Nanobody variants against a polymerase beta nucleotidyltransferase domain

The target is a polymerase beta nucleotidyltransferase domain-containing protein from Candidatus Berkelbacteria.

Target sequence: MNLSQIKKKVIPILKSRQIAKAAIFGSYADRSSNKQSDIDILIDFGKNKHKKSLLDLIGLEQELTDATQTKVDLITYGSIYPPLKETIAKQQKTIL

Starting nanobody, numbered sequentially along the chain: EVQLVESGGGLVQAGGSLRLSCVASGISYRSKEIAWYRQPPGNERDWVATILLSVSYYADSVKGRFTVSRDNAKNTLYLQMNSLEPEDTATYYCWDYQLKIWGQGTLVTVSS

Here is the predicted structure of the unmutated complex.
């Protein structure tokens, strides 16, 4: 599955969940992915982040996995160690 | 309940190598952002390296000498430490950013 196909499946689901910001990260962003690679996605719940739980993240992760037929790993930008955020911004590929 | 357990510390001569392990219990749990920190004697904990999903990041003081990796099948994070210096002497801890838990630590002593 290429990045364009991933975006087609992922973006509608992210929008339906009112996700403010999302990017592809890791091997799919740097084009080193293989058939065993997880789809790594960074998300931001925006103004709703304080209302979201780990269960919401796990539920979204499962829904994206089902849609792409590939294991999706989600992490929020807020969970990232702050000094790494600038480096990650250079490496990520924005999709939403 | 998830616990982190570090191992592999010990006494090593300067220029030597050690490999540390951090094992997460709870086999179904997979850490998404997990790090190595170290606490030199009488000092605060300093960040050493982080693996975020599939990508690794390093503090400048260890870049090129230390490598972080993981084995998802064993739910284990590794820290390969090469070209060790006496200033690397510290208790090394792993930290899970999602669960906000520390391991108990493993002592590394580098002698000149």
């Amino acid at each position: 599955m290429n990045l364009s196909q991933i975006k087609k499946k992922v973006i509608p689901i992210l929008k339906s969940r009112q996700i403010a910001k999302a990017a592809i990260f890791g091997s799919y962003a740097d084009r080193s992915s293989n058939k065993q690679s997880d789809i790594d996605i960074l998300i931001d719940f925006g103004k709703n982040k304080h209302k979201k739980s780990l269960l919401d993240l796990i539920g979204l992760e499962q829904e994206l996995t089902d849609a792409t037929q590939t294991k999706v790993d989600l992490i929020t930008y807020g969970s990232i160690y702050p000094p790494l955020k600038e480096t990650i911004a250079k490496q990520q590929k924005t999709i939403l | 309940e998830v616990q982190l357990v570090e191992s592999g510390g010990g006494l090593v001569q300067a220029g030597g190598s050690l490999r540390l392990s951090c094992v997460a219990s709870g086999i179904s749990y997979r850490s998404k952002e997990i790090a190595w920190y170290r606490q030199p004697p009488g000092n605060e904990r300093d960040w050493v390296a982080t693996i975020l999903l599939s990508v690794s990041y390093y503090a400048d003081s260890v870049k090129g000498r230390f490598t972080v990796s993981r084995d998802n099948a064993k739910n284990t994070l590794y820290l390969q430490m090469n070209s060790l210096e006496p200033e690397d002497t510290a208790t090394y801890y792993c930290w899970d950013y999602q669960l906000k838990i520390w391991g108990q630590g493993t002592l590394v002593t580098v002698s000149s």

All structures and binding outcomes here are computed predictions, and none comes from an assay.

The first variant changes binder Glu33 to Leu in CDR1, where the glutamate rests against target Ile80 and hydrogen-bonds to the backbone of Tyr81. The mutation is worth a look because it is predicted to impair binding. No reliable pose emerges, but leucine's side chain cannot hydrogen-bond, which may explain the loss. The starting nanobody remains the working design.

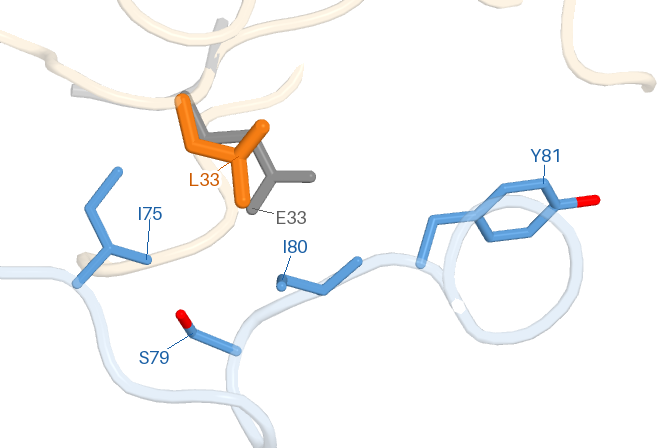
Glu33 to Leu near target Ile80 and Tyr81, with the old side chain gray, the new one orange and target residues blue. Each close-up shows one of several predicted models, with close polar atoms joined by dashes; a bond that most other predictions lack is treated as absent in the text.

In CDR2, binder Tyr57 goes to Glu. The tyrosine lies against target Leu84, Thr87, Ile88 and Gln91, and hydrogen-bonds to Gln91. Put simply, the binder is predicted to stick about as tightly as before. Glutamate keeps only Leu84, while new packing by binder Lys32 on target Asp73, Leu74 and Ile75 may compensate. The mutation is not kept.

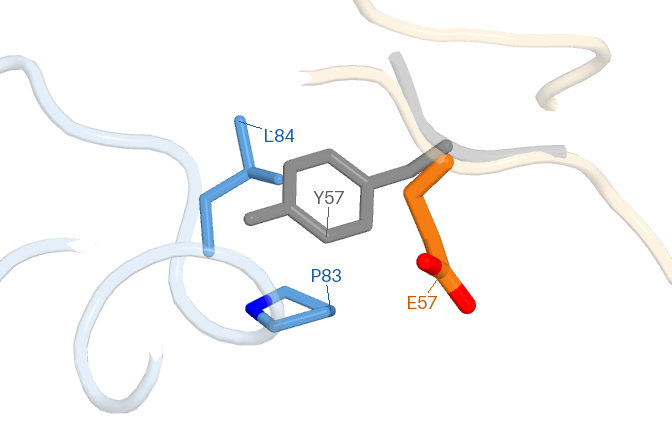
Tyr57 to Glu beside target Pro83 and Leu84, with the old binder laid onto the new pose.

The next variant combines binder Arg30 to Tyr, Lys32 to Ile and Tyr57 to Thr. Arg30 forms salt bridges with target Asp38 and Asp73 and sits near Lys71. Lys32 pairs with target Glu61 and hydrogen-bonds to the Leu74 backbone, and Tyr57 covers the patch around Leu84. Relative to the working design, predicted binding deteriorates. The pose is uncertain. Lost salt bridges are a plausible cause, though no single mutation can be blamed, and the set is dropped.

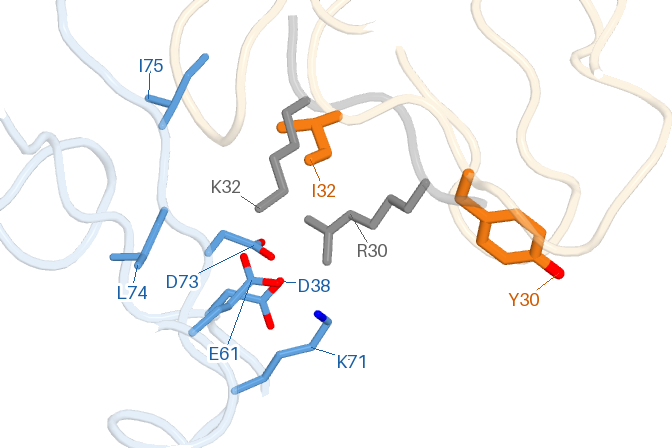
Lys32 to Ile and Arg30 to Tyr, laid onto the earlier pose near target Asp38, Glu61 and Asp73.

Binder Glu33 to Asn replaces the glutamate that touches target Ile80 and the Tyr81 backbone. When you put this mutation into the binder, predicted affinity falls, and the working design stays as it is. There is no dependable pose to inspect, but the shorter side chain may fail to reach Tyr81.

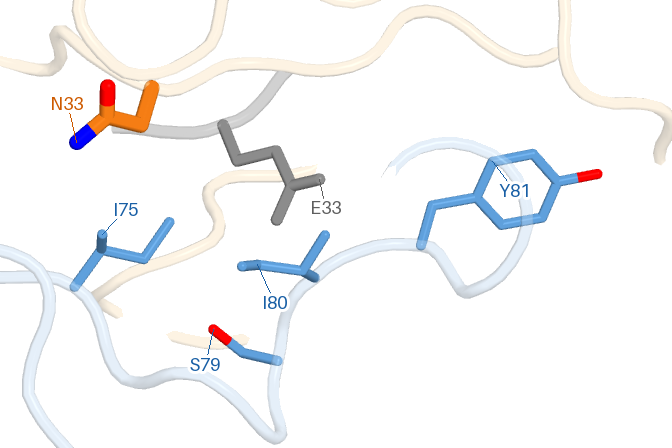
Glu33 to Asn beside target Ser79, Ile80 and Tyr81.

Binder Leu53 to Phe alters a CDR2 residue that sits against target Asp40 and Ile75. Introduced into the binder, it gives an improved predicted affinity. The ring keeps those partners and adds target Phe25, Leu42, Asp73 and Leu74. A broad, flat side chain probably covers these strands more fully, outweighing the loss of binder Arg30's salt bridge to target Asp38. Phe53 joins the working design.

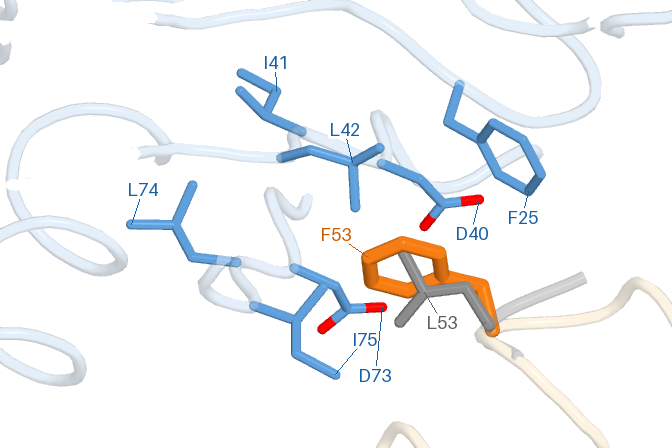
Leu53 to Phe among target Phe25, Asp40, Leu42, Asp73, Leu74 and Ile75.

Binder Glu33 to Asp, Phe53 to Met and Tyr97 to Ser come together. Glu33 now touches target Ile75 as well as Ile80 and the Tyr81 backbone, Phe53 covers the strands, and Tyr97 in CDR3 leans on target Tyr81. Engineered into the working design, the mutations loosen predicted binding and are discarded. Each trims a contacting side chain, but without a trustworthy pose the cause stays open.

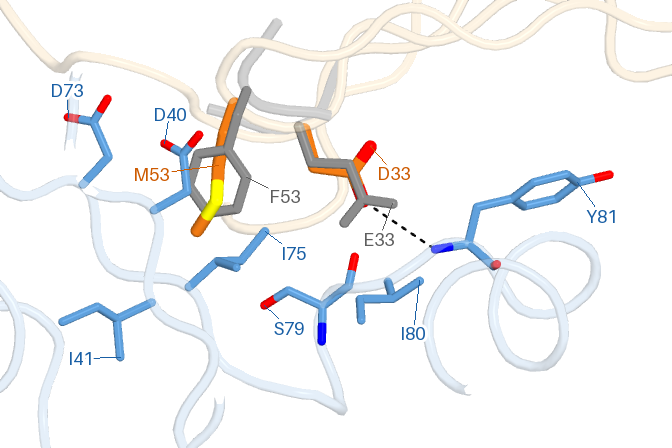
Phe53 to Met and Glu33 to Asp near target Asp40, Ile75 and Tyr81.

Another variant carries binder Arg30 to Glu, Lys32 to His and Phe53 to Trp. Arg30 lies against the like-charged target Lys71, Lys32 pairs with target Glu61 and touches Asp73, and Phe53 sits on the strands. The set is worth a look because it is predicted to impair binding severely. No credible pose results. Lost positive charge near acidic target residues could be responsible, as could tryptophan's bulk. None is kept.

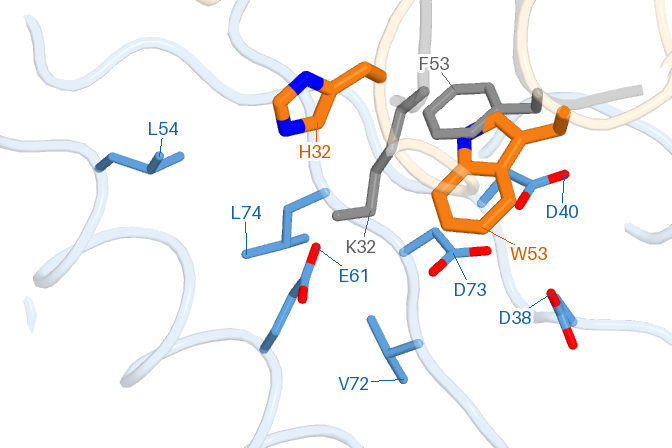
Phe53 to Trp and Lys32 to His, laid onto the earlier pose near target Asp40, Glu61 and Asp73.

Binder Tyr97 to Ala removes the ring that leans on target Tyr81. Put simply, this binder is predicted to stick more tightly. Alanine only grazes target Ser79, but binder Glu33 now hydrogen-bonds to Ser79 and binder Tyr29 reaches target Ile58. Removing the bulk may let the neighboring loops settle differently. Ala97 enters the working design.

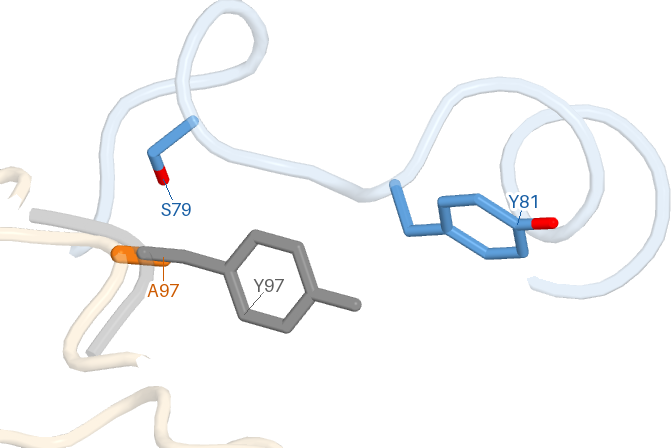
Tyr97 to Ala beside target Ser79 and Tyr81.

Binder Glu33 to Asn returns in this new setting, where the glutamate hydrogen-bonds to target Ser79. Relative to the working design, predicted binding is essentially unchanged. Asparagine bonds to both the side chain and backbone of Ser79 and touches target Ile75. With Ser79 as the partner, a shorter polar residue seems to suffice. The working design keeps Glu33.

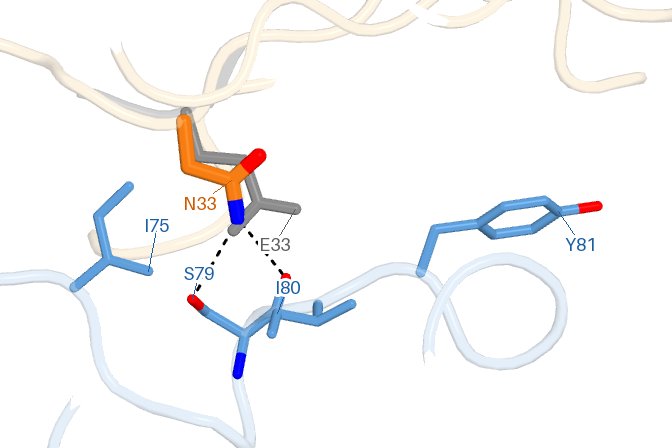
Glu33 to Asn near target Ile75 and Ser79.

Binder Gln98 to Glu changes a CDR3 residue that hydrogen-bonds to the backbone of target Leu74. When you put it into the binder, predicted affinity falls. Glutamate loses that bond and simply rests on target Ile75, probably leaving its charge poorly satisfied, with binder Glu33 touching the same residue. Gln98 stays.

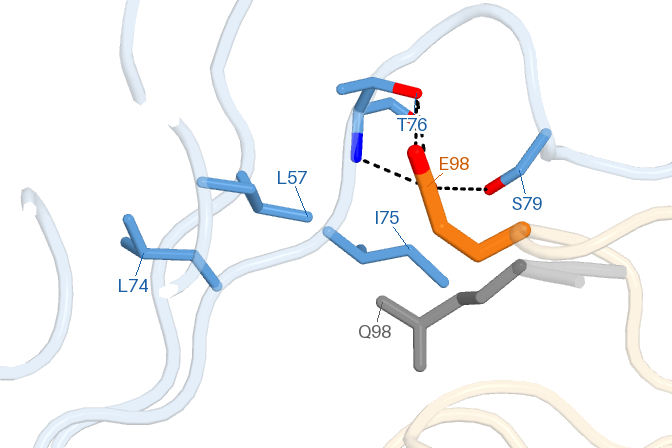
Gln98 to Glu near target Leu74, Ile75 and Thr76.

In CDR2, binder Val55 to Phe enlarges a side chain that touches target Phe25. Introduced into the binder, it compromises predicted affinity and is set aside. The ring keeps Phe25 and adds target Gly26, while binder Tyr29 loses target Ile58 and binder Lys32 loses Ile75. The extra bulk may shift the binder's seating.

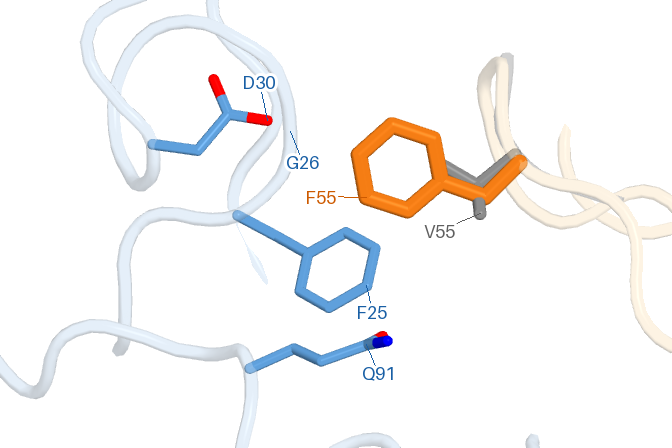
Val55 to Phe beside target Phe25 and Gly26.

Binder Glu33 to Asn, Ser56 to Thr and Gln98 to Glu are made together. Glu33 bonds to target Ser79, Ser56 has no steady target contact, and Gln98 bonds to the backbone of target Leu74. Engineered into the working design, the combination tightens predicted binding, and the whole set is carried forward.

Asn33 again engages target Ser79 and Ile75, and Thr56 makes no lasting contact. Glu98 now packs against target Leu57 and Thr76, and hydrogen-bonds to Ser79 and to Thr76's side chain and backbone. Binder Leu99 also reaches target Leu54. Neither Asn33 nor Glu98 helps alone, so removing the charge at 33 may let Glu98 settle among these hydroxyls. A contribution from Thr56 cannot be excluded.

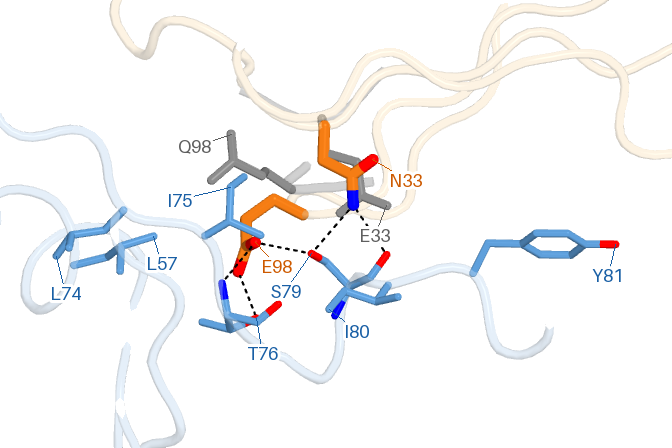
Gln98 to Glu and Glu33 to Asn near target Leu57, Ile75, Thr76 and Ser79.

Binder Phe53 to Met, this time alone, replaces the ring lying on target Phe25, Asp40, Leu42 and Asp73 through Ile75. It is worth a look because it impairs binding in the prediction. Methionine retains these partners except Leu74, but a flexible chain probably fills the site less well than the ring. Phe53 stays.

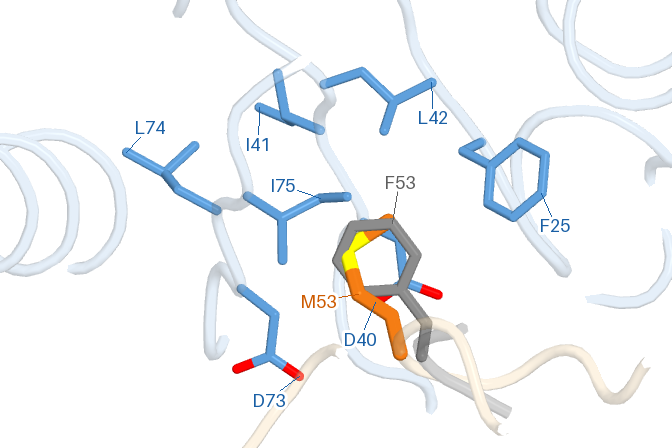
Phe53 to Met among target Phe25, Asp40, Leu42, Leu74 and Ile75.

Binder Tyr57 to Trp replaces a residue that now touches target Leu84 and hydrogen-bonds to Gln91. Put simply, the binder is expected to stick less tightly. Tryptophan spreads over target Phe25, Leu84, Thr87 and Ile88 but gives up Gln91, and binder Trp47 loses Leu84. The larger ring may disturb its neighbors' packing, and it is not adopted.

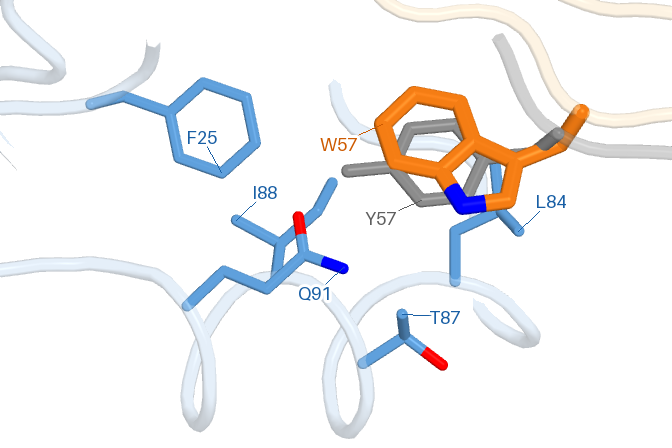
Tyr57 to Trp near target Phe25, Leu84, Ile88 and Gln91.

Binder Tyr57 to Asn puts a small amide in place of the same ring on target Leu84 and Gln91. Relative to the working design, predicted binding deteriorates sharply, so Tyr57 stays. Asparagine only brushes target Tyr81, Pro83 and Leu84, and binder Trp47 and Thr50 both lose Leu84. Since glutamate is tolerated earlier without the Gln91 bond, poor coverage of Leu84 is the likelier cause.

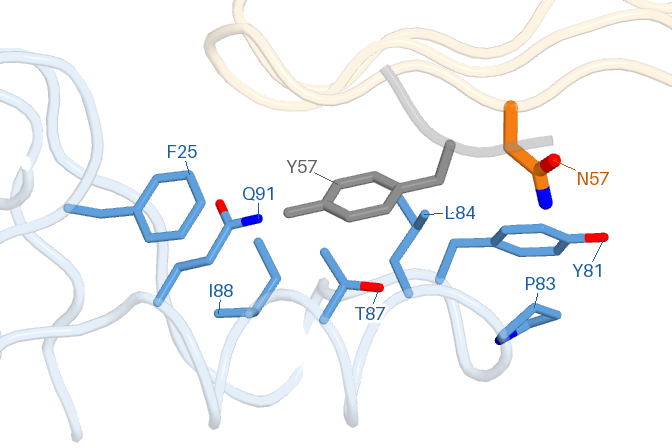
Tyr57 to Asn near target Tyr81, Pro83, Leu84 and Gln91.

Binder Asn33 to Tyr changes the residue that touches target Ile75 and hydrogen-bonds to Ser79. When you put it into the binder, predicted affinity falls steeply, and the mutation is dropped. Tyrosine packs against target Ile75, Ser79 and Ile80 and bonds to the Tyr81 backbone, but loses the bonds to Ser79. It probably crowds CDR3, since binder Ala97 leaves Ser79 and binder Glu98 loses its packing on target Leu57 and Thr76.

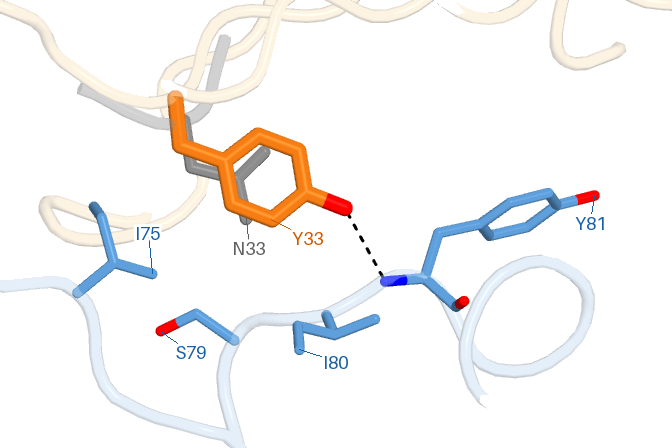
Asn33 to Tyr beside target Ile75, Ser79, Ile80 and Tyr81.

The best design overall carries Glu33 to Asn, Leu53 to Phe, Ser56 to Thr, Tyr97 to Ala and Gln98 to Glu. It is predicted to bind far better than the start, with a confidently modelled interface.

Final sequence: EVQLVESGGGLVQAGGSLRLSCVASGISYRSKNIAWYRQPPGNERDWVATILFSVTYYADSVKGRFTVSRDNAKNTLYLQMNSLEPEDTATYYCWDAELKIWGQGTLVTVSS

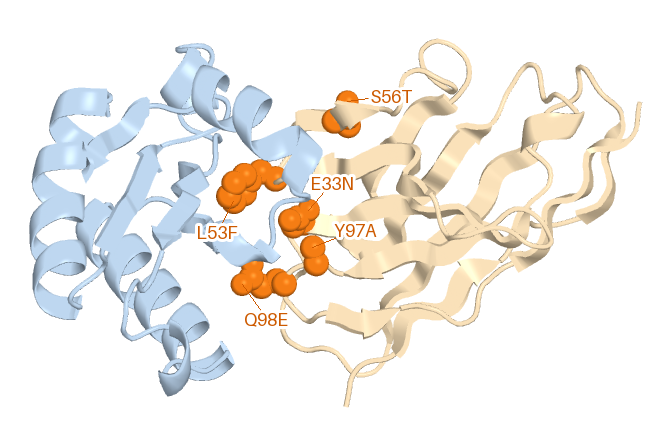
The whole final complex, with the target pale blue, the binder pale orange and side chains that differ from the start as orange spheres.

Against this target, the predictions favor hydrophobic packing beside a small hydrogen-bond network. Binder position 53 does best with phenylalanine on the strands around target Leu42 and Ile75, flanked by Leu52 and a compact Val55 on target Phe25. Binder Trp47, Thr50 and Tyr57 cover target Leu84, and no replacement tried at 57 beats tyrosine. Target Thr76 and Ser79 suit binder Asn33 and Glu98, adopted together with Thr56, alongside a small residue at 97. Binder Lys32 supplies a salt bridge to target Asp73, though its value is never tested alone.

The predictions argue against leucine or tyrosine at binder position 33, methionine at 53, phenylalanine at 55, tryptophan or asparagine at 57, and Glu98 while Glu33 remains. Extra contacts from a larger side chain appear to help only when its neighbors can stay well seated.